The target is a PPC domain-containing protein from unclassified Candidatus Bipolaricaulota, possibly a single domain of it.

Target sequence: MIEVRKEEDVFVRMFDGEDLLAGLSGLSVDSALILGGIGMVRDLRLGYWNGNAYEEHRIDEPTELLTMQGNIAMHGSERVVHCHASVARRDGTVAGGHLLAAKVANTAEIALRLPPGISLERREEATGLIGLYPTG

Starting minibinder sequence: MVEVRIVPYKPGQYKEILKFVLENIKEDMIITIEKPYKVKKEGEEFLESFYEYTGKIGLDEGEFNGFDVNIEYFYKGNKLIIIIEFKKIKSN

Backbone model:
């Protein structure tokens, strides 16, 4: 992985075989916007929240990463990478959801922004949601 | 100032990345190379290879392409951390 940072702008290149979420967690930032990501992924796990749990969909073959957006925030001392993604299969059909896991196939190119003067925190709510609370 | 962090996934991968970054350096920069290891000897061997490579390309402490260069390293949490700091030399 290569990370280039200047002021609030962060650009990341990941290489074939790297763990996508582990790489983003490894940026060691407490608050960030994930503005977009493109490339290819494999061993993909996508989630749909059904009210009680994530329903998982697994796509093992390489897919084109069309969209990836989200944030990085702290839940206590835990860094939480929260992303949604969409991918295209070889036949052009699209799948998407909550990004649970992926490996980089070939490349991933990801743009982030650090929100100056804003901290992103997560807190457990009475409903059980680990909700996002921006503070300034 | 530009901050560059390289986490090599494969042995030697950092060399091509580092070469490209050095060819395009224009302002004050910090380059950090983070090498995880299972045993400290792997980190020590990586560090030896790093200094061998930087010697080959003429990157030493002192002056490089109009920058003052400082190089330091330390071991932390089963990682070797190498920090290369570039400070632009002012002409007066």
């Amino acid at each position: 992985m290569i990370e280039v940072r200047k002021e609030e702008d962060v650009f990341v290149r990941m290489f074939d075989g790297e763990d996508l979420l582990a790489g983003l967690s490894g940026l060691s930032v407490d608050s960030a916007l994930i503005l977009g990501g493109i490339g290819m992924v494999r061993d993909l796990r996508l989630g749909y929240w059904n009210g009680n749990a994530y329903e998982e969909h697994r796509i093992d073959e390489p897919t084109e990463l069309l969209t990836m957006q989200g944030n990085i925030a702290m839940h206590g001392s835990e860094r939480v990478v929260h992303c949604h993604a969409s991918v295209a299969r070889r036949d052009g059909t699209v799948a998407g959801g909550h990004l649970l896991a992926a490996k980089v196939a070939n490349t991933a190119e990801i743009a982030l922004r650090l929100p100056p003067g804003i901290s992103l925190e997560r807190r457990e709510e009475a409903t059980g949601l680990i909700g996002l609370y921006p503070t300034g | 100032m530009v901050e560059v962090r390289i986490v090599p996934y494969k042995p030697g991968q950092y060399k091509e990345i580092l070469k490209f970054v050095l060819e395009n350096i224009k302002e004050d920069m910090i380059i950090t190379i983070e090498k995880p290891y299972k045993v400290k000897k792997e980190g020590e061997e990586f560090l030896e290879s790093f200094y061998e490579y930087t010697g080959k390309i003429g990157l030493d402490e002192g002056e490089f392409n109009g920058f003052d260069v400082n190089i330091e390293y330390f071991y932390k949490g089963n990682k070797l951390i190498i920090i290369i700091e570039f400070k632009k030399i002012k002409s007066n």

All structures and binding outcomes here are computed predictions, and none has been measured experimentally.

## Design 1: I6R and Q13R

Two binder residues become arginine: Ile6 in strand 1, which grazes target Met1 and Ile2, and Gln13 in helix 1, which rests against target Phe15. The design ranks far worse than the starting sequence, which remains the reference, the best design so far. No reliable binding pose is predicted. Long, charged side chains may suit this nonpolar patch poorly, but the two mutations cannot be judged separately.

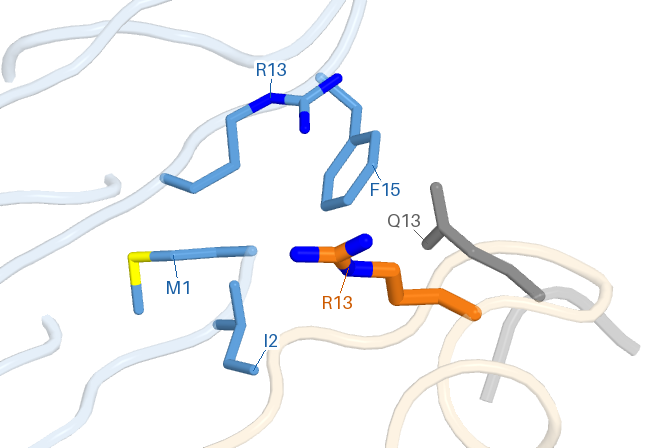
Q13R overlaid on the reference pose, with the old side chain gray, the new one orange, and target Met1, Ile2, Arg13 and Phe15 blue. Throughout, dashed lines are the polar contacts of just the one model drawn; some don't hold up in repeat predictions, and the text doesn't count them.

## Design 2: Y9H

Binder Tyr9, in a loop, lies against target Gly17 and Glu18 and hydrogen-bonds to the Gly17 backbone. With histidine here, the design ranks better and becomes the reference. His9 touches both residues without the hydrogen bond, and binder Val4 loses contact with target Ile2. A smaller side chain may fit this target loop more easily, though the contacts alone do not explain the gain.

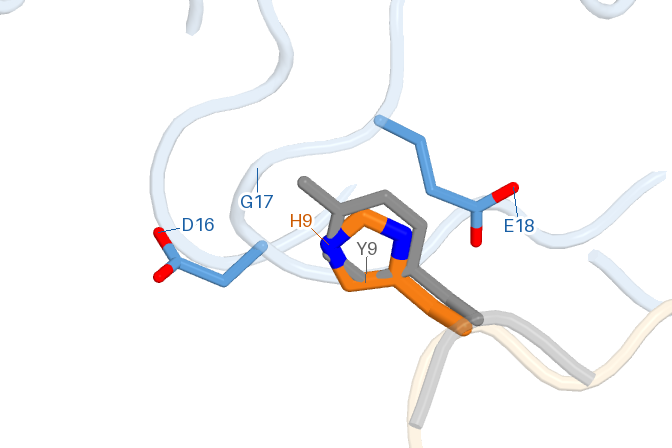
Y9H beside target Asp16, Gly17 and Glu18.

## Design 3: E27G

This mutation removes the side chain of binder Glu27, a loop residue that forms a salt bridge with target Lys6. It ranks worse and is dropped. Gly27 makes no lasting contact, although binder Val4 regains target Ile2. Loss of the charge pair is the likely cost.

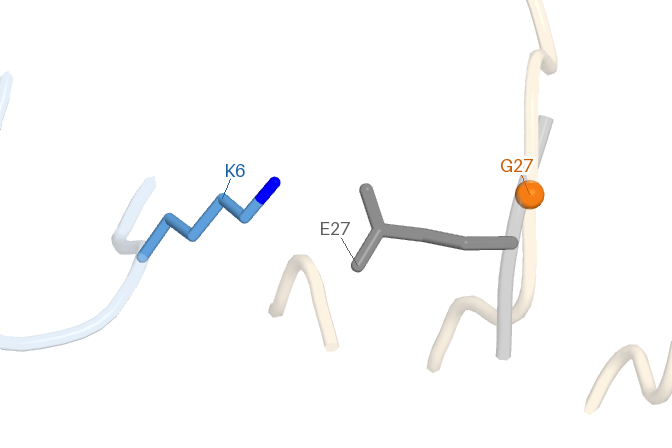
E27G beside target Lys6.

## Design 4: R5P and G55N

Binder Arg5, in strand 1, meets target Glu3 through a backbone hydrogen bond, packing and a salt bridge. Binder Gly55, in helix 2, has no stable target contact. Changing them to proline and asparagine ranks far worse, and the reference stands.

The binder can no longer be placed with confidence. Proline lacks an amide hydrogen and would be expected to disrupt pairing between the strands, but G55N may also contribute.

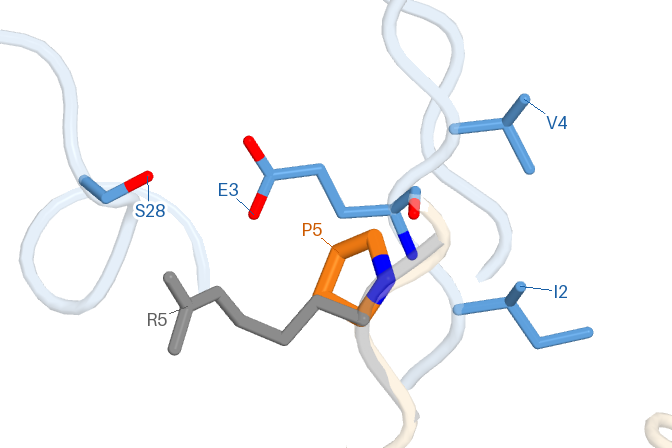
R5P overlaid on the reference pose, with target Ile2, Glu3, Val4 and Ser28.

## Design 5: E3F and Y14E

Binder Glu3, in strand 1, shares a backbone hydrogen bond with target Arg5, while binder Tyr14, in helix 1, makes no consistent target contact. Phenylalanine at 3 with glutamate at 14 ranks better, so both join His9 in the reference.

Phe3 keeps the backbone bond, and Glu14 gains no contact, leaving the improvement unexplained at the interface. Phenylalanine's greater preference for strands may help, but neither mutation is tested alone.

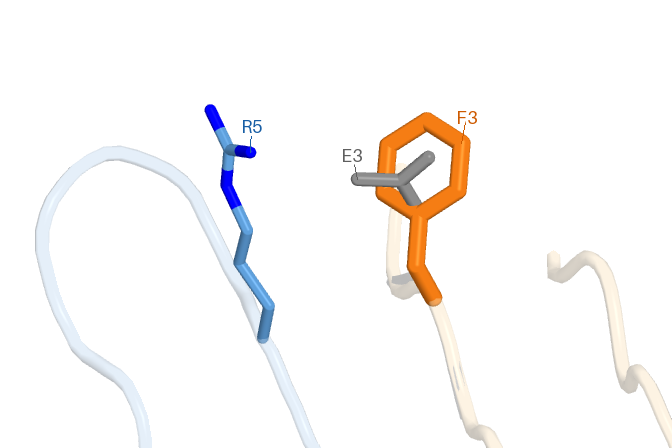
E3F beside target Arg5.

## Design 6: M1Q and V2E

At the binder's N-terminus, Met1 brushes target Arg5 and Lys6, and Val2 in strand 1 leans on that lysine. Their replacement by glutamine and glutamate ranks far worse and is discarded. Gln1 only skims target Lys6, while Glu2 touches target Val4 and forms no salt bridge with the lysine. Losing a strand-favoring valine may loosen this end of the pairing, though the effect could come from either mutation.

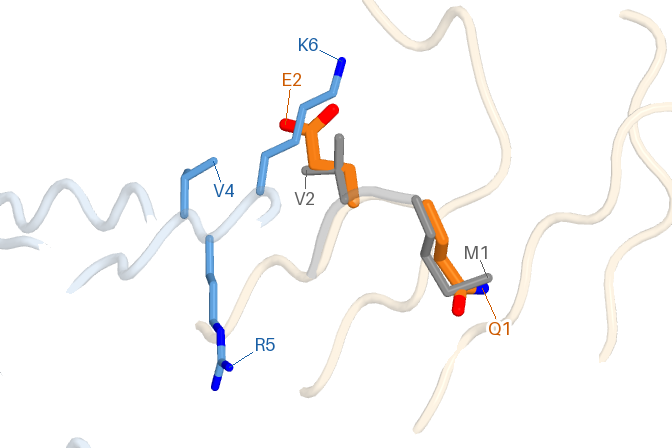
V2E and M1Q with target Val4, Arg5 and Lys6.

## Design 7: R5V

Valine replaces binder Arg5 in strand 1. In the current reference, the arginine has its backbone bond, packing and salt bridge with target Glu3, plus a hydrogen bond to the target Gly26 backbone. The result ranks worse, so Arg5 stays.

Val5 preserves the backbone bond and packing but loses the salt bridge and the link to Gly26. This suggests that arginine's charge and reach add something beyond strand pairing.

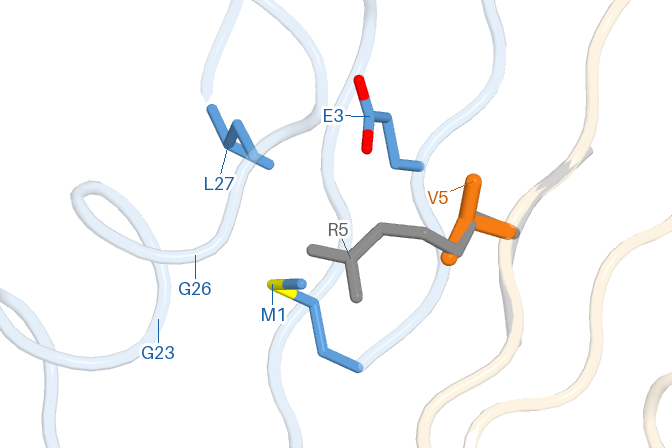
R5V with target Met1, Glu3, Gly23, Gly26 and Leu27.

## Design 8: K10S

Binder Lys10, a loop residue in marginal contact with target Asp16, is shortened to serine. The ranking is essentially unchanged, and the reference keeps lysine. Ser10 has no persistent target contact. Despite their opposite charges, the lysine and aspartate apparently contribute little as a pair.

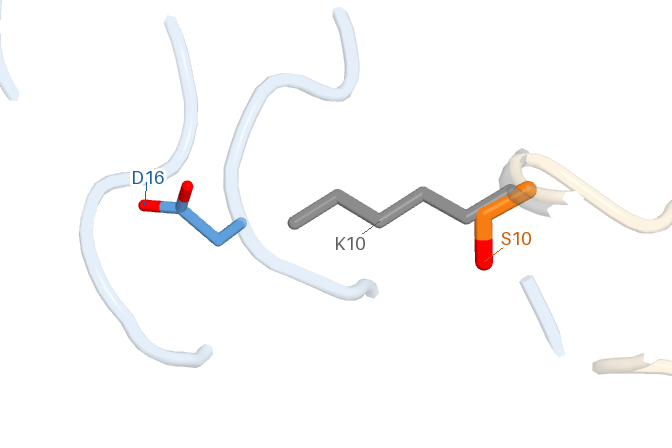
K10S near target Asp16.

## Design 9: I17L

Binder Ile17, in helix 1, sits against target Ile2 and Phe15. Its isomer leucine ranks better and is carried forward in the reference. Leu17 keeps both partners, and binder Ile6 now settles against target Ile2. Moving the side-chain branch away from the backbone may let helix and strand fit more closely around this nonpolar patch. Leucine also generally favors helices more than isoleucine does.

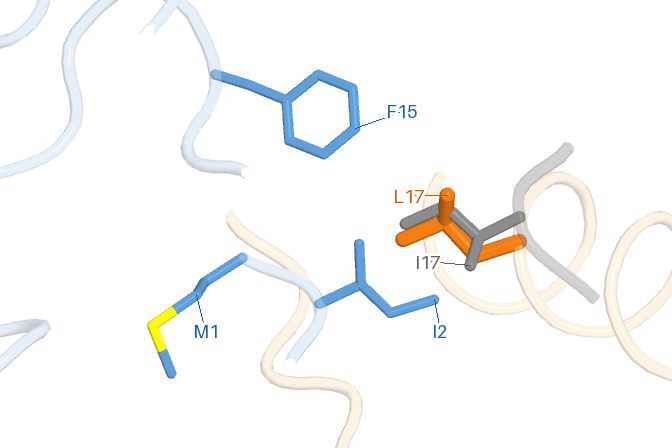
I17L with target Met1, Ile2 and Phe15.

## Design 10: I6T

Binder Ile6, in strand 1 against target Ile2, becomes the smaller, more polar threonine. This design ranks worse and is set aside. Thr6 hydrogen-bonds to the target Met1 backbone but gives up Ile2, as does binder Val4. Binder Leu17 loses target Phe15, and binder His9 trades target Gly17 for Phe15. The new hydrogen bond seems not to repay the lost hydrophobic packing.

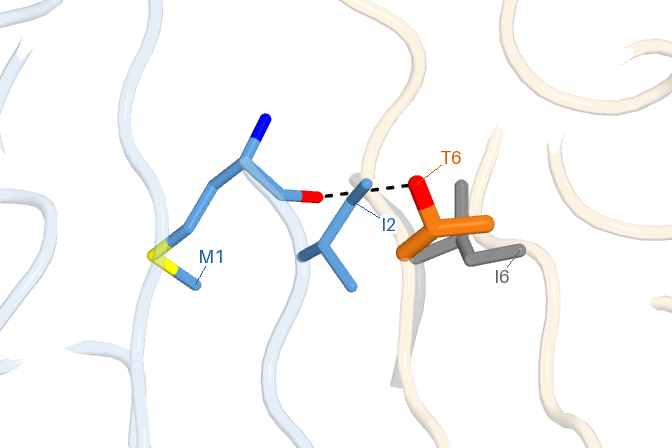
I6T beside target Met1 and Ile2.

## Design 11: I6L and K10R

Leucine replaces binder Ile6, which contacts target Ile2, and arginine replaces binder Lys10, which now has no regular target contact. Together they rank worse, and neither is kept.

Leu6 still reaches target Ile2 and Arg10 finds no partner, while binder Val4 loses target Ile2 and binder Gln13 loses target Phe15. Since position 10 tolerates serine, the altered shape at 6 is the likelier cause, although this pair does not establish it.

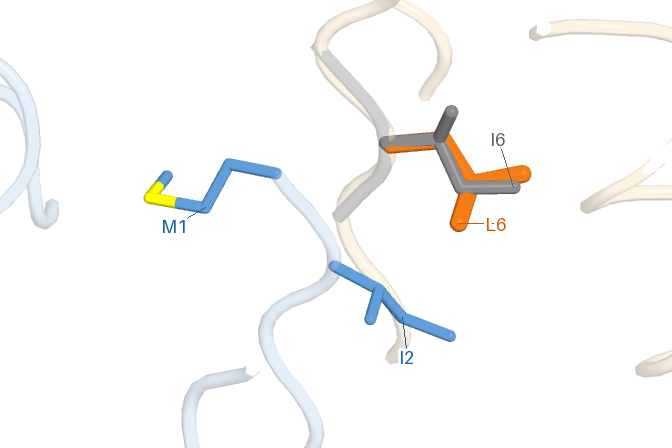
I6L beside target Met1 and Ile2.

## Design 12: Q13F

Binder Gln13 touches target Phe15 from helix 1. Putting phenylalanine in its place ranks worse, leaving the reference unchanged. Phe13 contacts target Ile2 and Phe15, but binder Val4 and Ile6 both lose Ile2, and binder His9 shifts from target Gly17 to Phe15. The ring probably competes with the binder's own strand for the same surface.

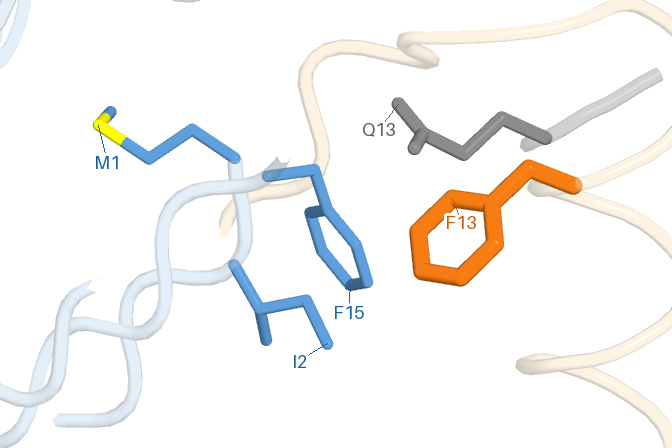
Q13F with target Met1, Ile2 and Phe15.

## Design 13: I6Q

Binder Ile6, the strand residue lying against target Ile2, changes to glutamine. The design ranks far worse and is not retained. The prediction yields no dependable pose from which to read contacts. Glutamine is polar and lacks the strand-favoring beta branch shared by isoleucine and threonine, which may explain why it costs more than I6T.

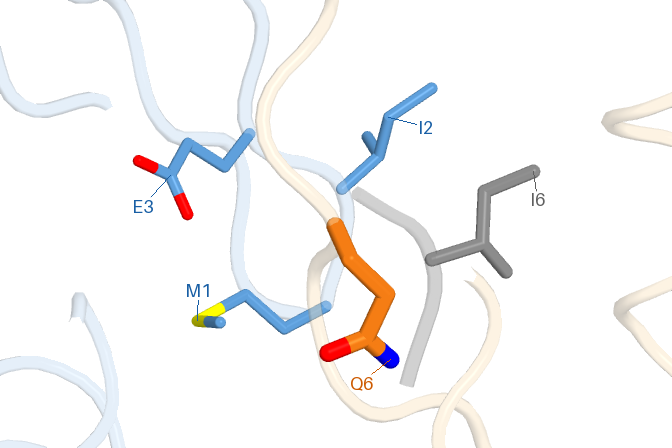
I6Q overlaid on the reference pose, with target Met1, Ile2 and Glu3.

## Design 14: E27R

This mutation reverses the charge of binder Glu27, the loop partner of target Lys6. It ranks worse, and glutamate stays. In place of the salt bridge, Arg27 brings a positive charge close to the lysine. Taken with E27G, this points to a preference for a negative charge here.

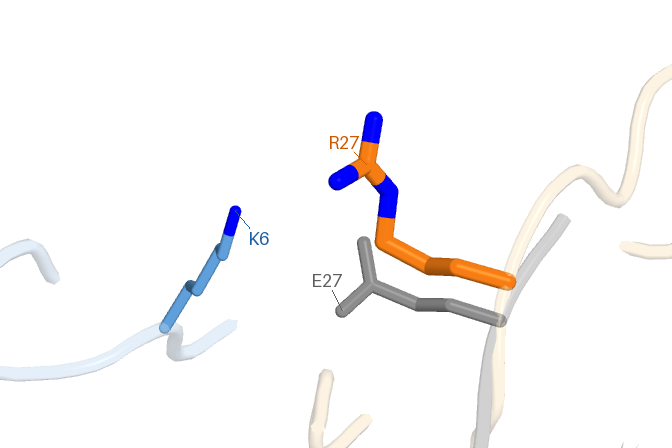
E27R beside target Lys6.

## Design 15: H9N

Asparagine replaces binder His9, whose ring rests on target Gly17 and Glu18. The two versions rank about the same, so histidine remains in the reference. Asn9 keeps Glu18, loses Gly17 and hydrogen-bonds to the target Asp16 backbone. This loop position appears to accept different compact polar side chains, each with its own contacts.

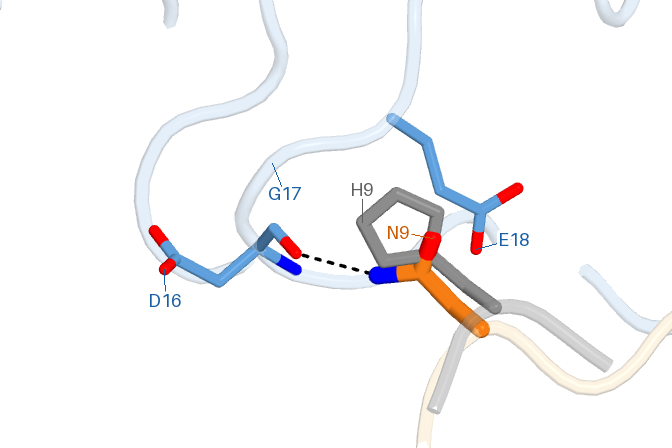
H9N beside target Asp16, Gly17 and Glu18.

## Design 16: V4F

Binder Val4, in strand 1, nestles against target Ile2 and Val4. Enlarged to phenylalanine, it gives a design that ranks far worse and is not adopted. Phe4 reaches the same partners, but binder Ile6 loses target Ile2. The ring may be too bulky for the paired strands, though the contact change is modest for so large a drop.

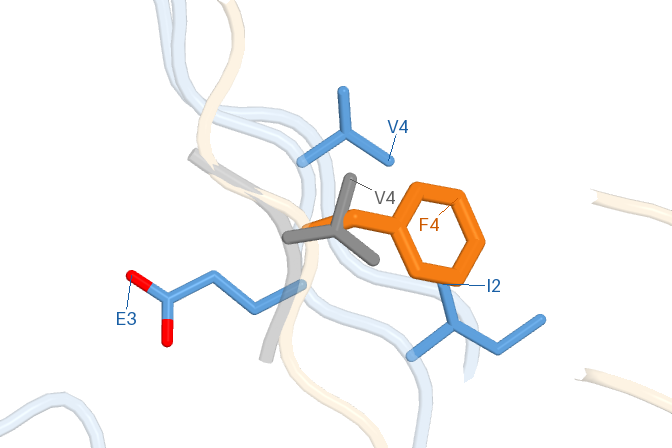
V4F with target Ile2, Glu3 and Val4.

## What the predictions favor

The best design overall carries E3F, Y9H, Y14E and I17L. It ranks far better than the start, and its interface is predicted with confidence.

Final sequence: MVFVRIVPHKPGQEKELLKFVLENIKEDMIITIEKPYKVKKEGEEFLESFYEYTGKIGLDEGEFNGFDVNIEYFYKGNKLIIIIEFKKIKSN

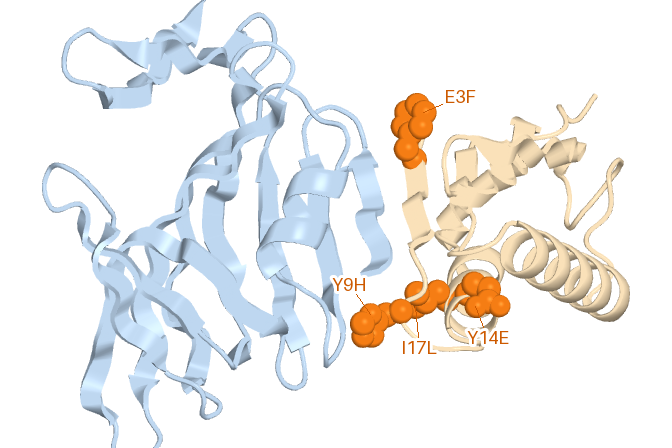
The whole final complex, with the target pale blue, the binder pale orange and side chains that differ from the start as orange spheres.

The predictions favor a binder strand paired with the target's N-terminal strand, with backbone hydrogen bonds from binder Phe3, Arg5 and Val7 to target Arg5, Glu3 and Met1, respectively. Beside this pairing, target Ile2 and Phe15 form a nonpolar patch that seems best covered by aliphatic side chains: binder Val4, Ile6 and Leu17, with Gln13 also resting on Phe15.

Around that core, the favored charges complement the target's, with binder Arg5 meeting target Glu3 and binder Glu27 meeting target Lys6, which binder Val2 also touches. Binder position 9 suits a compact polar residue, histidine or asparagine, while position 10 tolerates losing its charge. Phe3 and Glu14 in the binder are supported only as a pair.

The predictions argue against polar residues at binder position 6, bulky rings at 4 or 13, and giving up the salt bridges at 5 or 27. Proline at 5 and polar replacements at 1 and 2 also look unfavorable, though that evidence comes only from combined mutations.